# Substitutions in a minibinder against an Anaerolineae effector-associated domain-containing protein

The target was an effector-associated domain-containing protein from Anaerolineae, possibly a single domain of it.

Target sequence: MSQPAYHIRAIRKLLTAAFETDEGLRQFCTDFPELRPVTERFSSGMGKDQMIQRLIEYCESKVLTMRLLELVEEDNPAAYAKFETEIFGKTPAKPSLPSVNPNVVGDENEFLQKLITEKTRYLQTLQLQAAKFGISVPVHIAIEIEDLEKEIANLKQQLAEKR

Starting minibinder sequence: NPPSESDLMLYMMLKYQAREAMKRASPEERRRLEEFLRRARRVDRREVDRLIEEFLRIMREFRRERARQ

The two are predicted to dock like this:
């Protein structure tokens, strides 16, 4: 398994730091319509850590994790900044600094390749979902597949032109 | 129509990369990247491909400028 696009453990740390109380977390989820349904999964007496786990599970299952991060960044930019590198950064098993060689095009190429990789993974996920429907693919899935294919092709062309 | 999660993923990754670039940037380059991020916040996330192209153009300009100094 290649590295994930983002690290759930880091998101858990962010949410723990961003919300001091379970009441604050509940209010946050209530304030944003995309997140409000998760409050139906908060039982009486549920602690903040359990609520955070339910929020993460909800967002992963509904494909809202990037929207969640966007909302958390707006609500608490200081906390978000503290964890952003851990959320999106590489696992440091073989750390190497970004190249300081001024002739290296690799930072742009690495960025483009990472984007292509992540969009391709998401495309593959949608293609698997579409295959389950056979000839009756829902229109919104078909549109998203087409849009992703165009986005990936554009990124690949940009990468090829850099060479 | 709302932006797709793929658009949001690219947007969040773009912001991360711009902020990483600011860590190594000169004060002028940092101001340019901060301005880019301010404009990006106001852009429809469905237009993320245009933001990526602009970011990459900005980074090429920085490398060109550094090579001339």
């Amino acid at each position: 398994m290649s590295q994930p696009a983002y690290h759930i453990r880091a998101i858990r740390k962010l949410l723990t730091a961003a919300f001091e109380t379970d009441e604050g977390l509940r209010q946050f989820c209530t304030d944003f319509p995309e997140l409000r349904p998760v409050t139906e999964r908060f039982s009486s007496g549920m602690g903040k850590d359990q609520m955070i786990q339910r929020l993460i599970e909800y967002c992963e299952s509904k494909v809202l994790t990037m929207r969640l991060l966007e909302l958390v960044e707006e609500d608490n930019p200081a906390a978000y900044a503290k964890f952003e590198t851990e959320i999106f950064g590489k696992t440091p098993a073989k750390p190497s600094l970004p190249s300081v060689n001024p002739n290296v095009v690799g930072d742009e190429n690495e960025f483009l390749q990472k984007l292509i990789t992540e969009k391709t993974r998401y495309l593959q996920t949608l293609q698997l979902q579409a295959a389950k429907f056979g000839i009756s693919v829902p229109v919104h899935i078909a549109i998203e597949i087409e849009d992703l294919e165009k986005e990936i092709a554009n990124l690949k062309q940009q990468l090829a032109e850099k060479r | 129509n709302p932006p797709s999660e793929s658009d949001l993923m690219l947007y969040m990754m773009l912001k991360y990369q711009a902020r990483e670039a600011m860590k190594r940037a000169s004060p002028e380059e940092r101001r340019r990247l901060e301005e880019f991020l301010r404009r990006a916040r106001r852009v429809d996330r469905r237009e993320v491909d245009r933001l990526i192209e602009e970011f990459l153009r900005i980074m090429r300009e920085f490398r060109r400028e550094r090579a001339r100094q």

Every structure here, and every gain, loss or lack of change, was computed rather than measured.

## E20D

E20D left predicted binding unchanged, so the starting design remained the reference, the best design so far. On binder helix 1, E20 had hydrogen-bonded to target T85, whereas the shorter aspartate found no lasting partner. That bond appeared dispensable.

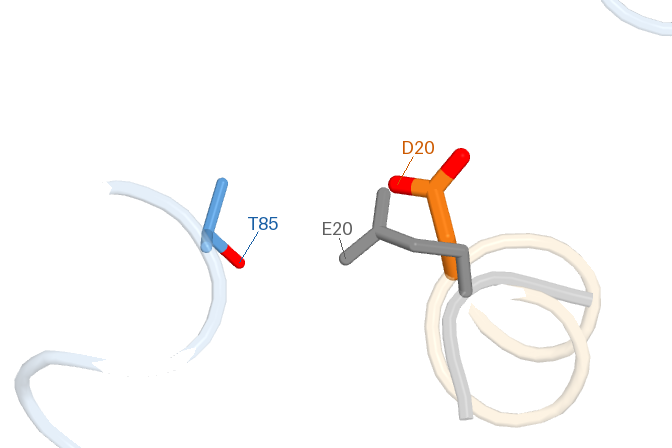
E20D near target T85, with the old side chain in gray, the new one in orange and target residues in blue. The close-ups each come from a single predicted structure, whose polar contacts are dashed; only those that persist from model to model count as bonds in the text.

## R45M

Predicted binding was reduced by R45M, which was discarded. From a binder loop, R45 had formed a salt bridge with target E70. Methionine is long but uncharged and only grazed E70, suggesting that the positive charge was what made this position useful.

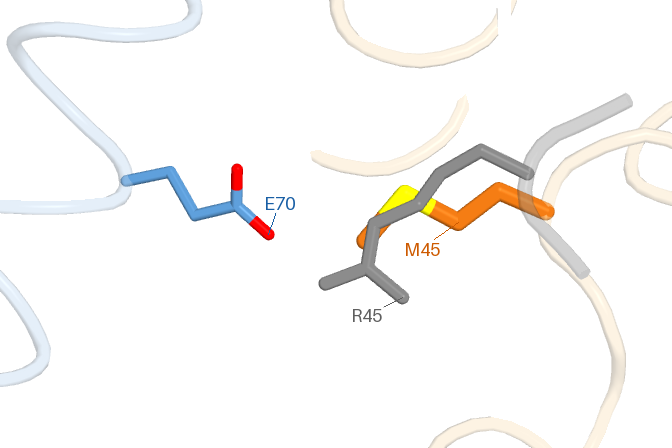
R45M beside target E70.

## Y16N

The Y16N variant scored far below the reference and was dropped. On binder helix 1, Y16 had rested against target E84, T85 and F88. With asparagine, the binder could not be placed reliably, so there were no new contacts to interpret. The small side chain may have been unable to cover this surface.

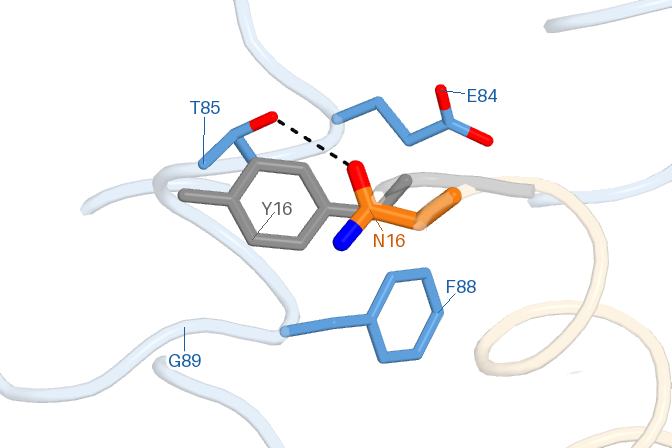
Y16N with target E84, T85, F88 and G89.

## S6Y and F55I

Together, S6Y and F55I greatly reduced predicted binding, and neither was kept. Binder S6, early in helix 1, had hydrogen-bonded to target K119 and lain against Y122, while F55 on helix 3 had only brushed target F111. The variant's placement was uncertain. Tyrosine might have crowded the serine's site, but the effects of the substitutions could not be separated.

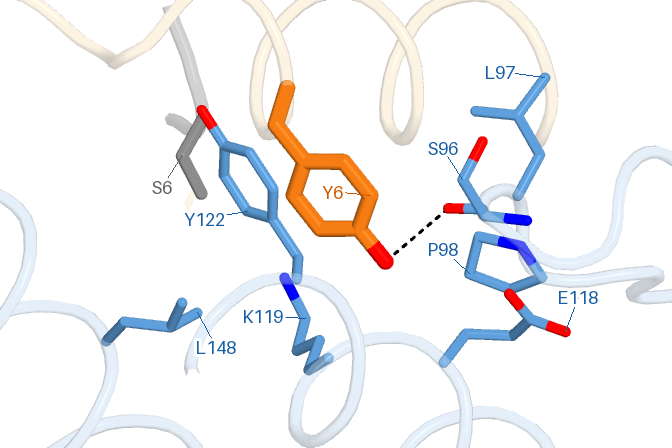
S6Y with surrounding target residues, including E118, K119, Y122 and L148.

## R60K

With R60K, predicted binding was essentially unchanged, and the reference stayed. R60 on binder helix 3 had sat near the like-charged target K162, while lysine made only glancing contact with target E161. Neither side chain seemed to contribute much.

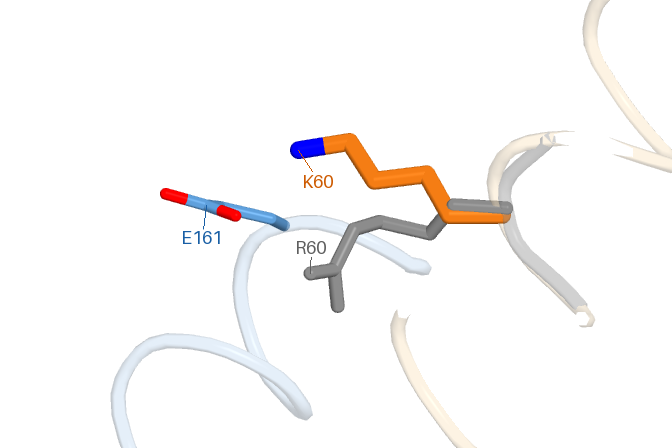
R60K near target E161, with the old binder overlaid on the new pose.

## I52R

I52R improved predicted binding and became part of the reference. On binder helix 3, I52 had packed against target L115. Arginine only skimmed target I135, V137 and A142, so its own contacts did not explain the gain.

The binder also shifted. Its Y16 and Q17 gained hydrogen bonds to the backbone of target G89 and V139, respectively, and its F55 settled against V139. The benefit may have come from this rearrangement.

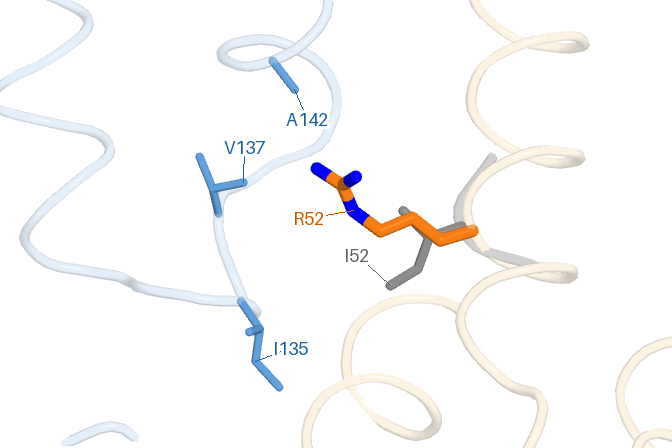
I52R with target I135, V137 and A142, with the old binder overlaid on the new pose.

## E5Q and R63E

The variant combining E5Q and R63E scored below the reference and was set aside. Near the start of binder helix 1, glutamine preserved the packing of E5 against target V63 and M66. On helix 3, R63 had touched target I143 and formed salt bridges with E144 and D147. Glutamate lost these and placed a negative charge near D147. Repulsion was plausible, but this pair could not show which substitution was responsible.

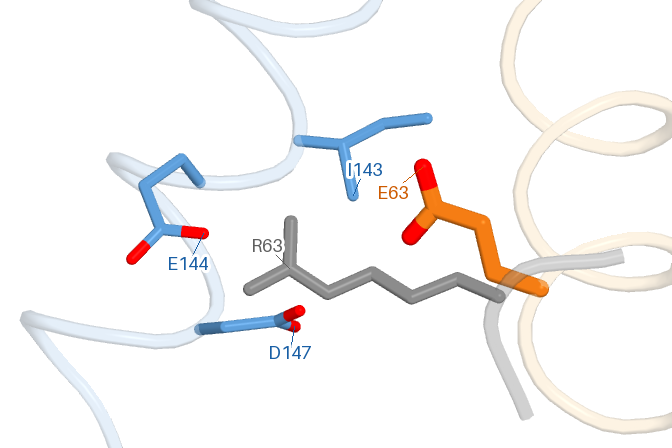
R63E with target I143, E144 and D147.

## E5Q

On its own, E5Q also reduced predicted binding and was not retained. The binder's glutamine still packed against target V63 and M66 and even added a hydrogen bond to the V63 backbone, so the contacts offered no explanation. The result hinted that glutamate's charge mattered, and showed that the preceding loss could not simply be assigned to R63E.

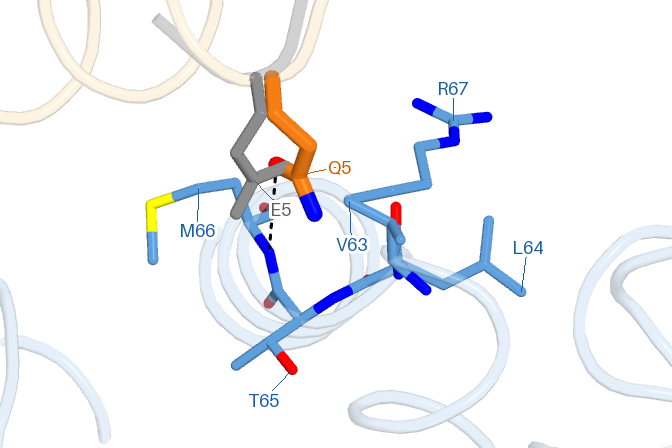
E5Q beside target V63 through R67.

## L56F

L56F scored above the reference and was carried forward with I52R. On binder helix 3, L56 had packed against target V139 and I143. The pose shifted again, and phenylalanine lay against target G106, E108 and F111. Its broad ring may have suited the surface around the aromatic F111.

Elsewhere, binder E5 gained packing with target L64 and Y122, while the backbone bonds to target G89 and V139 disappeared. The improvement could therefore have reflected the whole new arrangement.

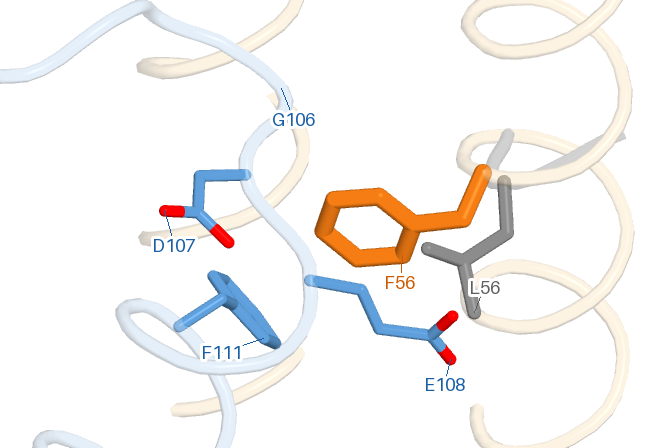
L56F with target G106, D107, E108 and F111, with the old binder overlaid on the new pose.

## L10N and Y16R

Predicted binding improved when L10N and Y16R were introduced together, and both entered the reference. On binder helix 1, position 10 traded hydrophobic packing against target F111 and L115 for a hydrogen bond to K119. At position 16, arginine gave up target T85, kept the packing against E84 and F88, and added a salt bridge to E118. Binder E5 also gained hydrogen bonds with target Y122 and E144.

Unlike asparagine at position 16, arginine is long enough to lie along a surface much as tyrosine does, which may explain why it fitted. Neither substitution was tested alone, so the credit belonged to the pair.

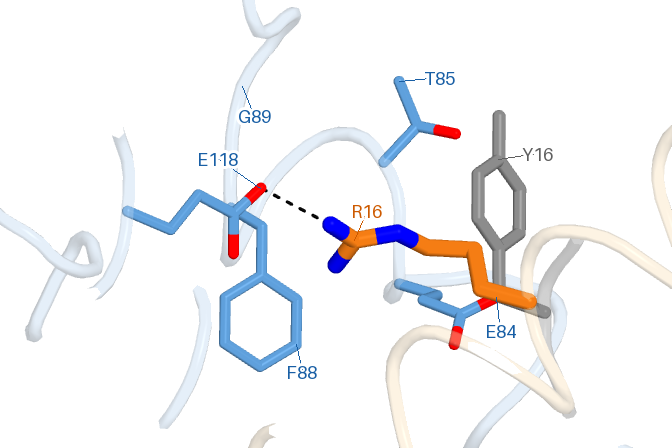
Y16R with target E84, T85, F88, G89 and E118.

## M9Y

M9Y reduced predicted binding, leaving the reference in place. On binder helix 1, M9 had nestled among target M66, E118, K119 and Y122. Tyrosine kept M66 and E118 but exchanged the others for target A5 and F88. The binder moved, and its E5 lost the hydrogen bond to target Y122. A flexible methionine probably fitted this site better than a rigid ring.

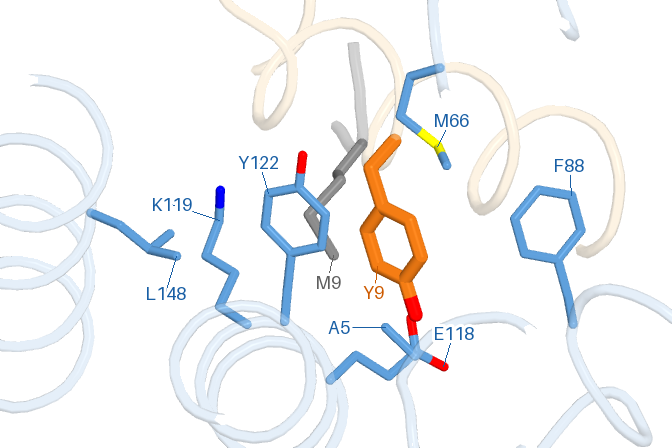
M9Y among target residues including A5, M66, F88, E118, K119 and Y122.

## R63N

The R63N variant scored level with the reference and was not adopted. By this stage, R63 on binder helix 3 formed a salt bridge with target D107, and asparagine had no persistent contact. Either the bridge was worth little, or new contacts, such as those between binder Q17 and target V105, offset its loss.

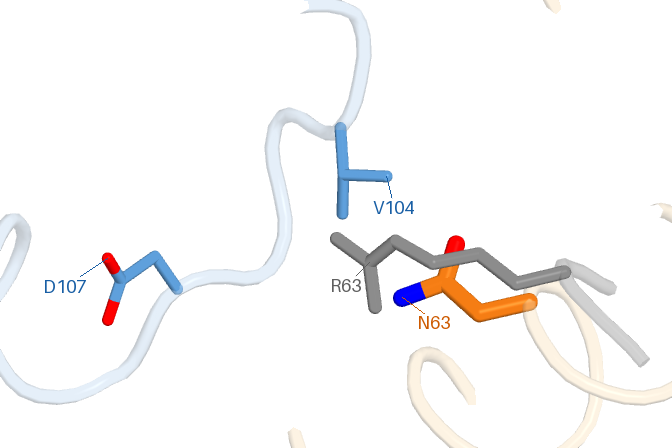
R63N near target V104 and D107.

## Y11E and R19K

Combining Y11E with R19K sharply reduced predicted binding, and both were discarded. On binder helix 1, Y11 had only grazed target E70 and E74, and glutamate brought a negative charge close to E70. R19 had formed salt bridges with target E73 and E84, of which the shorter lysine kept only E73. Binder M12 also lost its packing against target E70 and Y80. Both substitutions plausibly weakened the match to this acidic face, though their shares were unresolved.

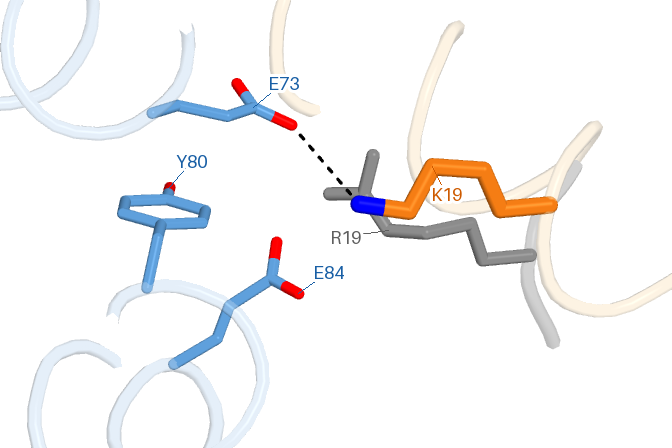
R19K with target E73, Y80 and E84.

## R41P

R41P scored far below the reference and was not kept. On binder helix 2, R41 had formed a salt bridge with target E74, while proline made no stable contact. Binder R45 lost its bridges to target E70 and E74 as well. Proline lacks the backbone NH used in helical hydrogen bonding, so local distortion may have compounded the loss of charge.

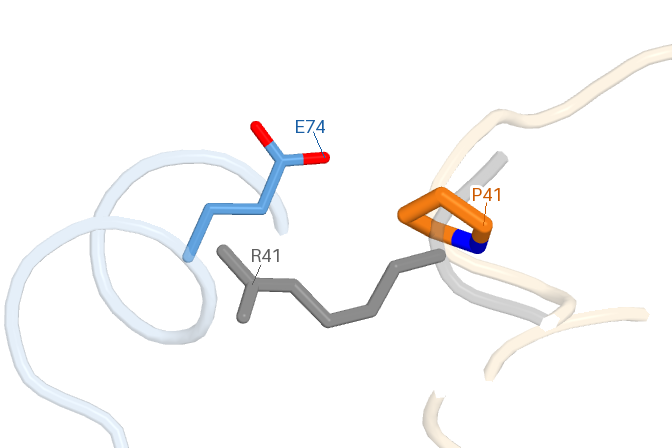
R41P near target E74.

## E5K and M13P

The pair E5K and M13P greatly reduced predicted binding and was dropped. Binder E5 had been extensively engaged, including hydrogen bonds to target Y122 and the backbone of M66 and R67. Lysine retained only packing against Y122. Binder M13 had lain against target F111, K114, L115 and E118, while proline reached only F111, and the pose shifted. Either the charge reversal or a proline within helix 1 could have been responsible.

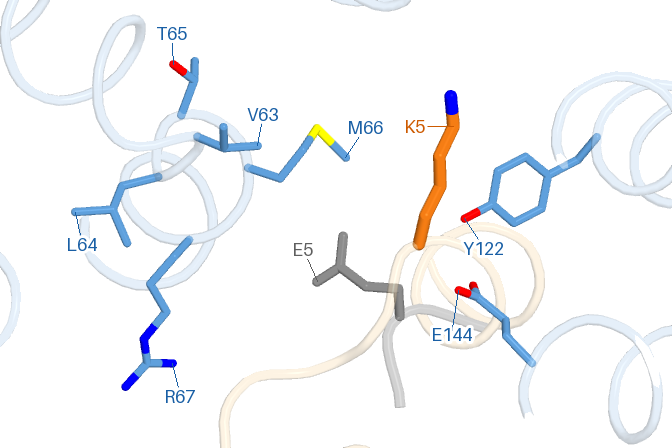
E5K with target V63 through R67, Y122 and E144.

## N10D

Predicted binding was reduced with N10D, so the reference kept asparagine. The binder's aspartate turned the hydrogen bond with target K119 into a salt bridge and packed against L115, which looked attractive locally. However, binder R16 lost its bridge to target E118. A negative charge may have been costly beside the hydrophobic L115 and in a generally acidic interface.

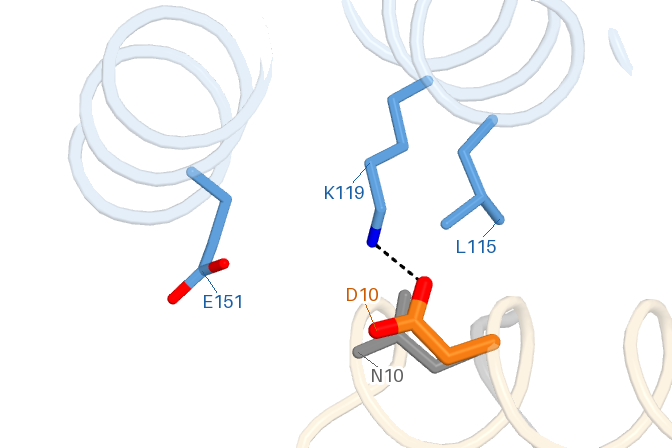
N10D with target L115, K119 and E151.

## L8K and L14V

With L8K and L14V, the design scored below the reference, and neither was retained. On binder helix 1, L8 had packed against target M66 and R67, whereas lysine scarcely reached the like-charged R67. Valine kept the contact of L14 with target F111. Binder E5 also lost its hydrogen bonds to the backbone of target M66 and R67. These changes pointed toward L8K, but valine is less favorable in helices and could also have contributed.

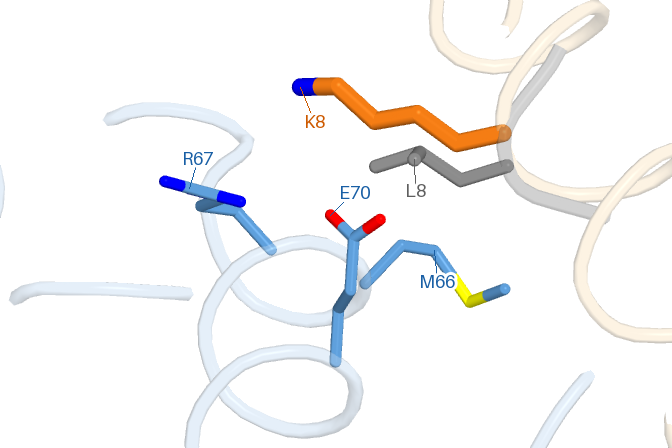
L8K with target M66, R67 and E70.

## The final design

The best design carried L10N, Y16R, I52R and L56F. It scored far above the starting design, and its interface was predicted with confidence.

Final sequence: NPPSESDLMNYMMLKRQAREAMKRASPEERRRLEEFLRRARRVDRREVDRLREEFFRIMREFRRERARQ

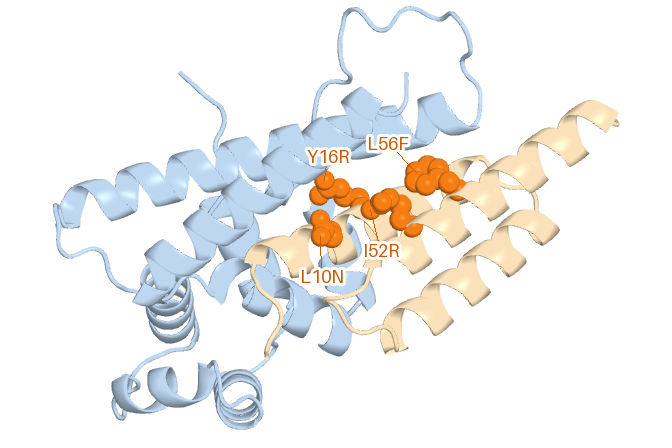
The final complex, with the target in pale blue, the binder in pale orange and side chains that differ from the start as orange spheres.

## What the target wants from a binder

The predictions favor an interface carried mainly by binder helix 1. Glutamate at position 5 and a small serine at 6 engaged the region around target M66, K119 and Y122. Aliphatic side chains at binder positions 8, 9, 12, 13 and 14 covered a surface that included target M66, Y80, F111 and L115, although only position 9 was varied alone. Neutral asparagine at 10 and long, positive arginine at 16 were favored as a pair, reaching target K119 and E118.

Positive side chains at binder positions 15, 19, 41 and 45 matched the acidic face formed by target E70, E73, E74 and E84. On helix 3, the predictions favor arginine at 52 and phenylalanine at 56. Both ended up against target E108 and F111, with R52 forming a salt bridge to E108. Binder positions 20, 60 and 63 tolerated aspartate, lysine and asparagine, respectively.

The predictions argue against removing the charge at binder positions 5 or 45, placing a bulky ring at 9 or a short polar side chain at 16, and putting aspartate at 10 or proline in a contacting helix. Evidence from paired substitutions also cautions against acidic side chains facing the target's acidic patches.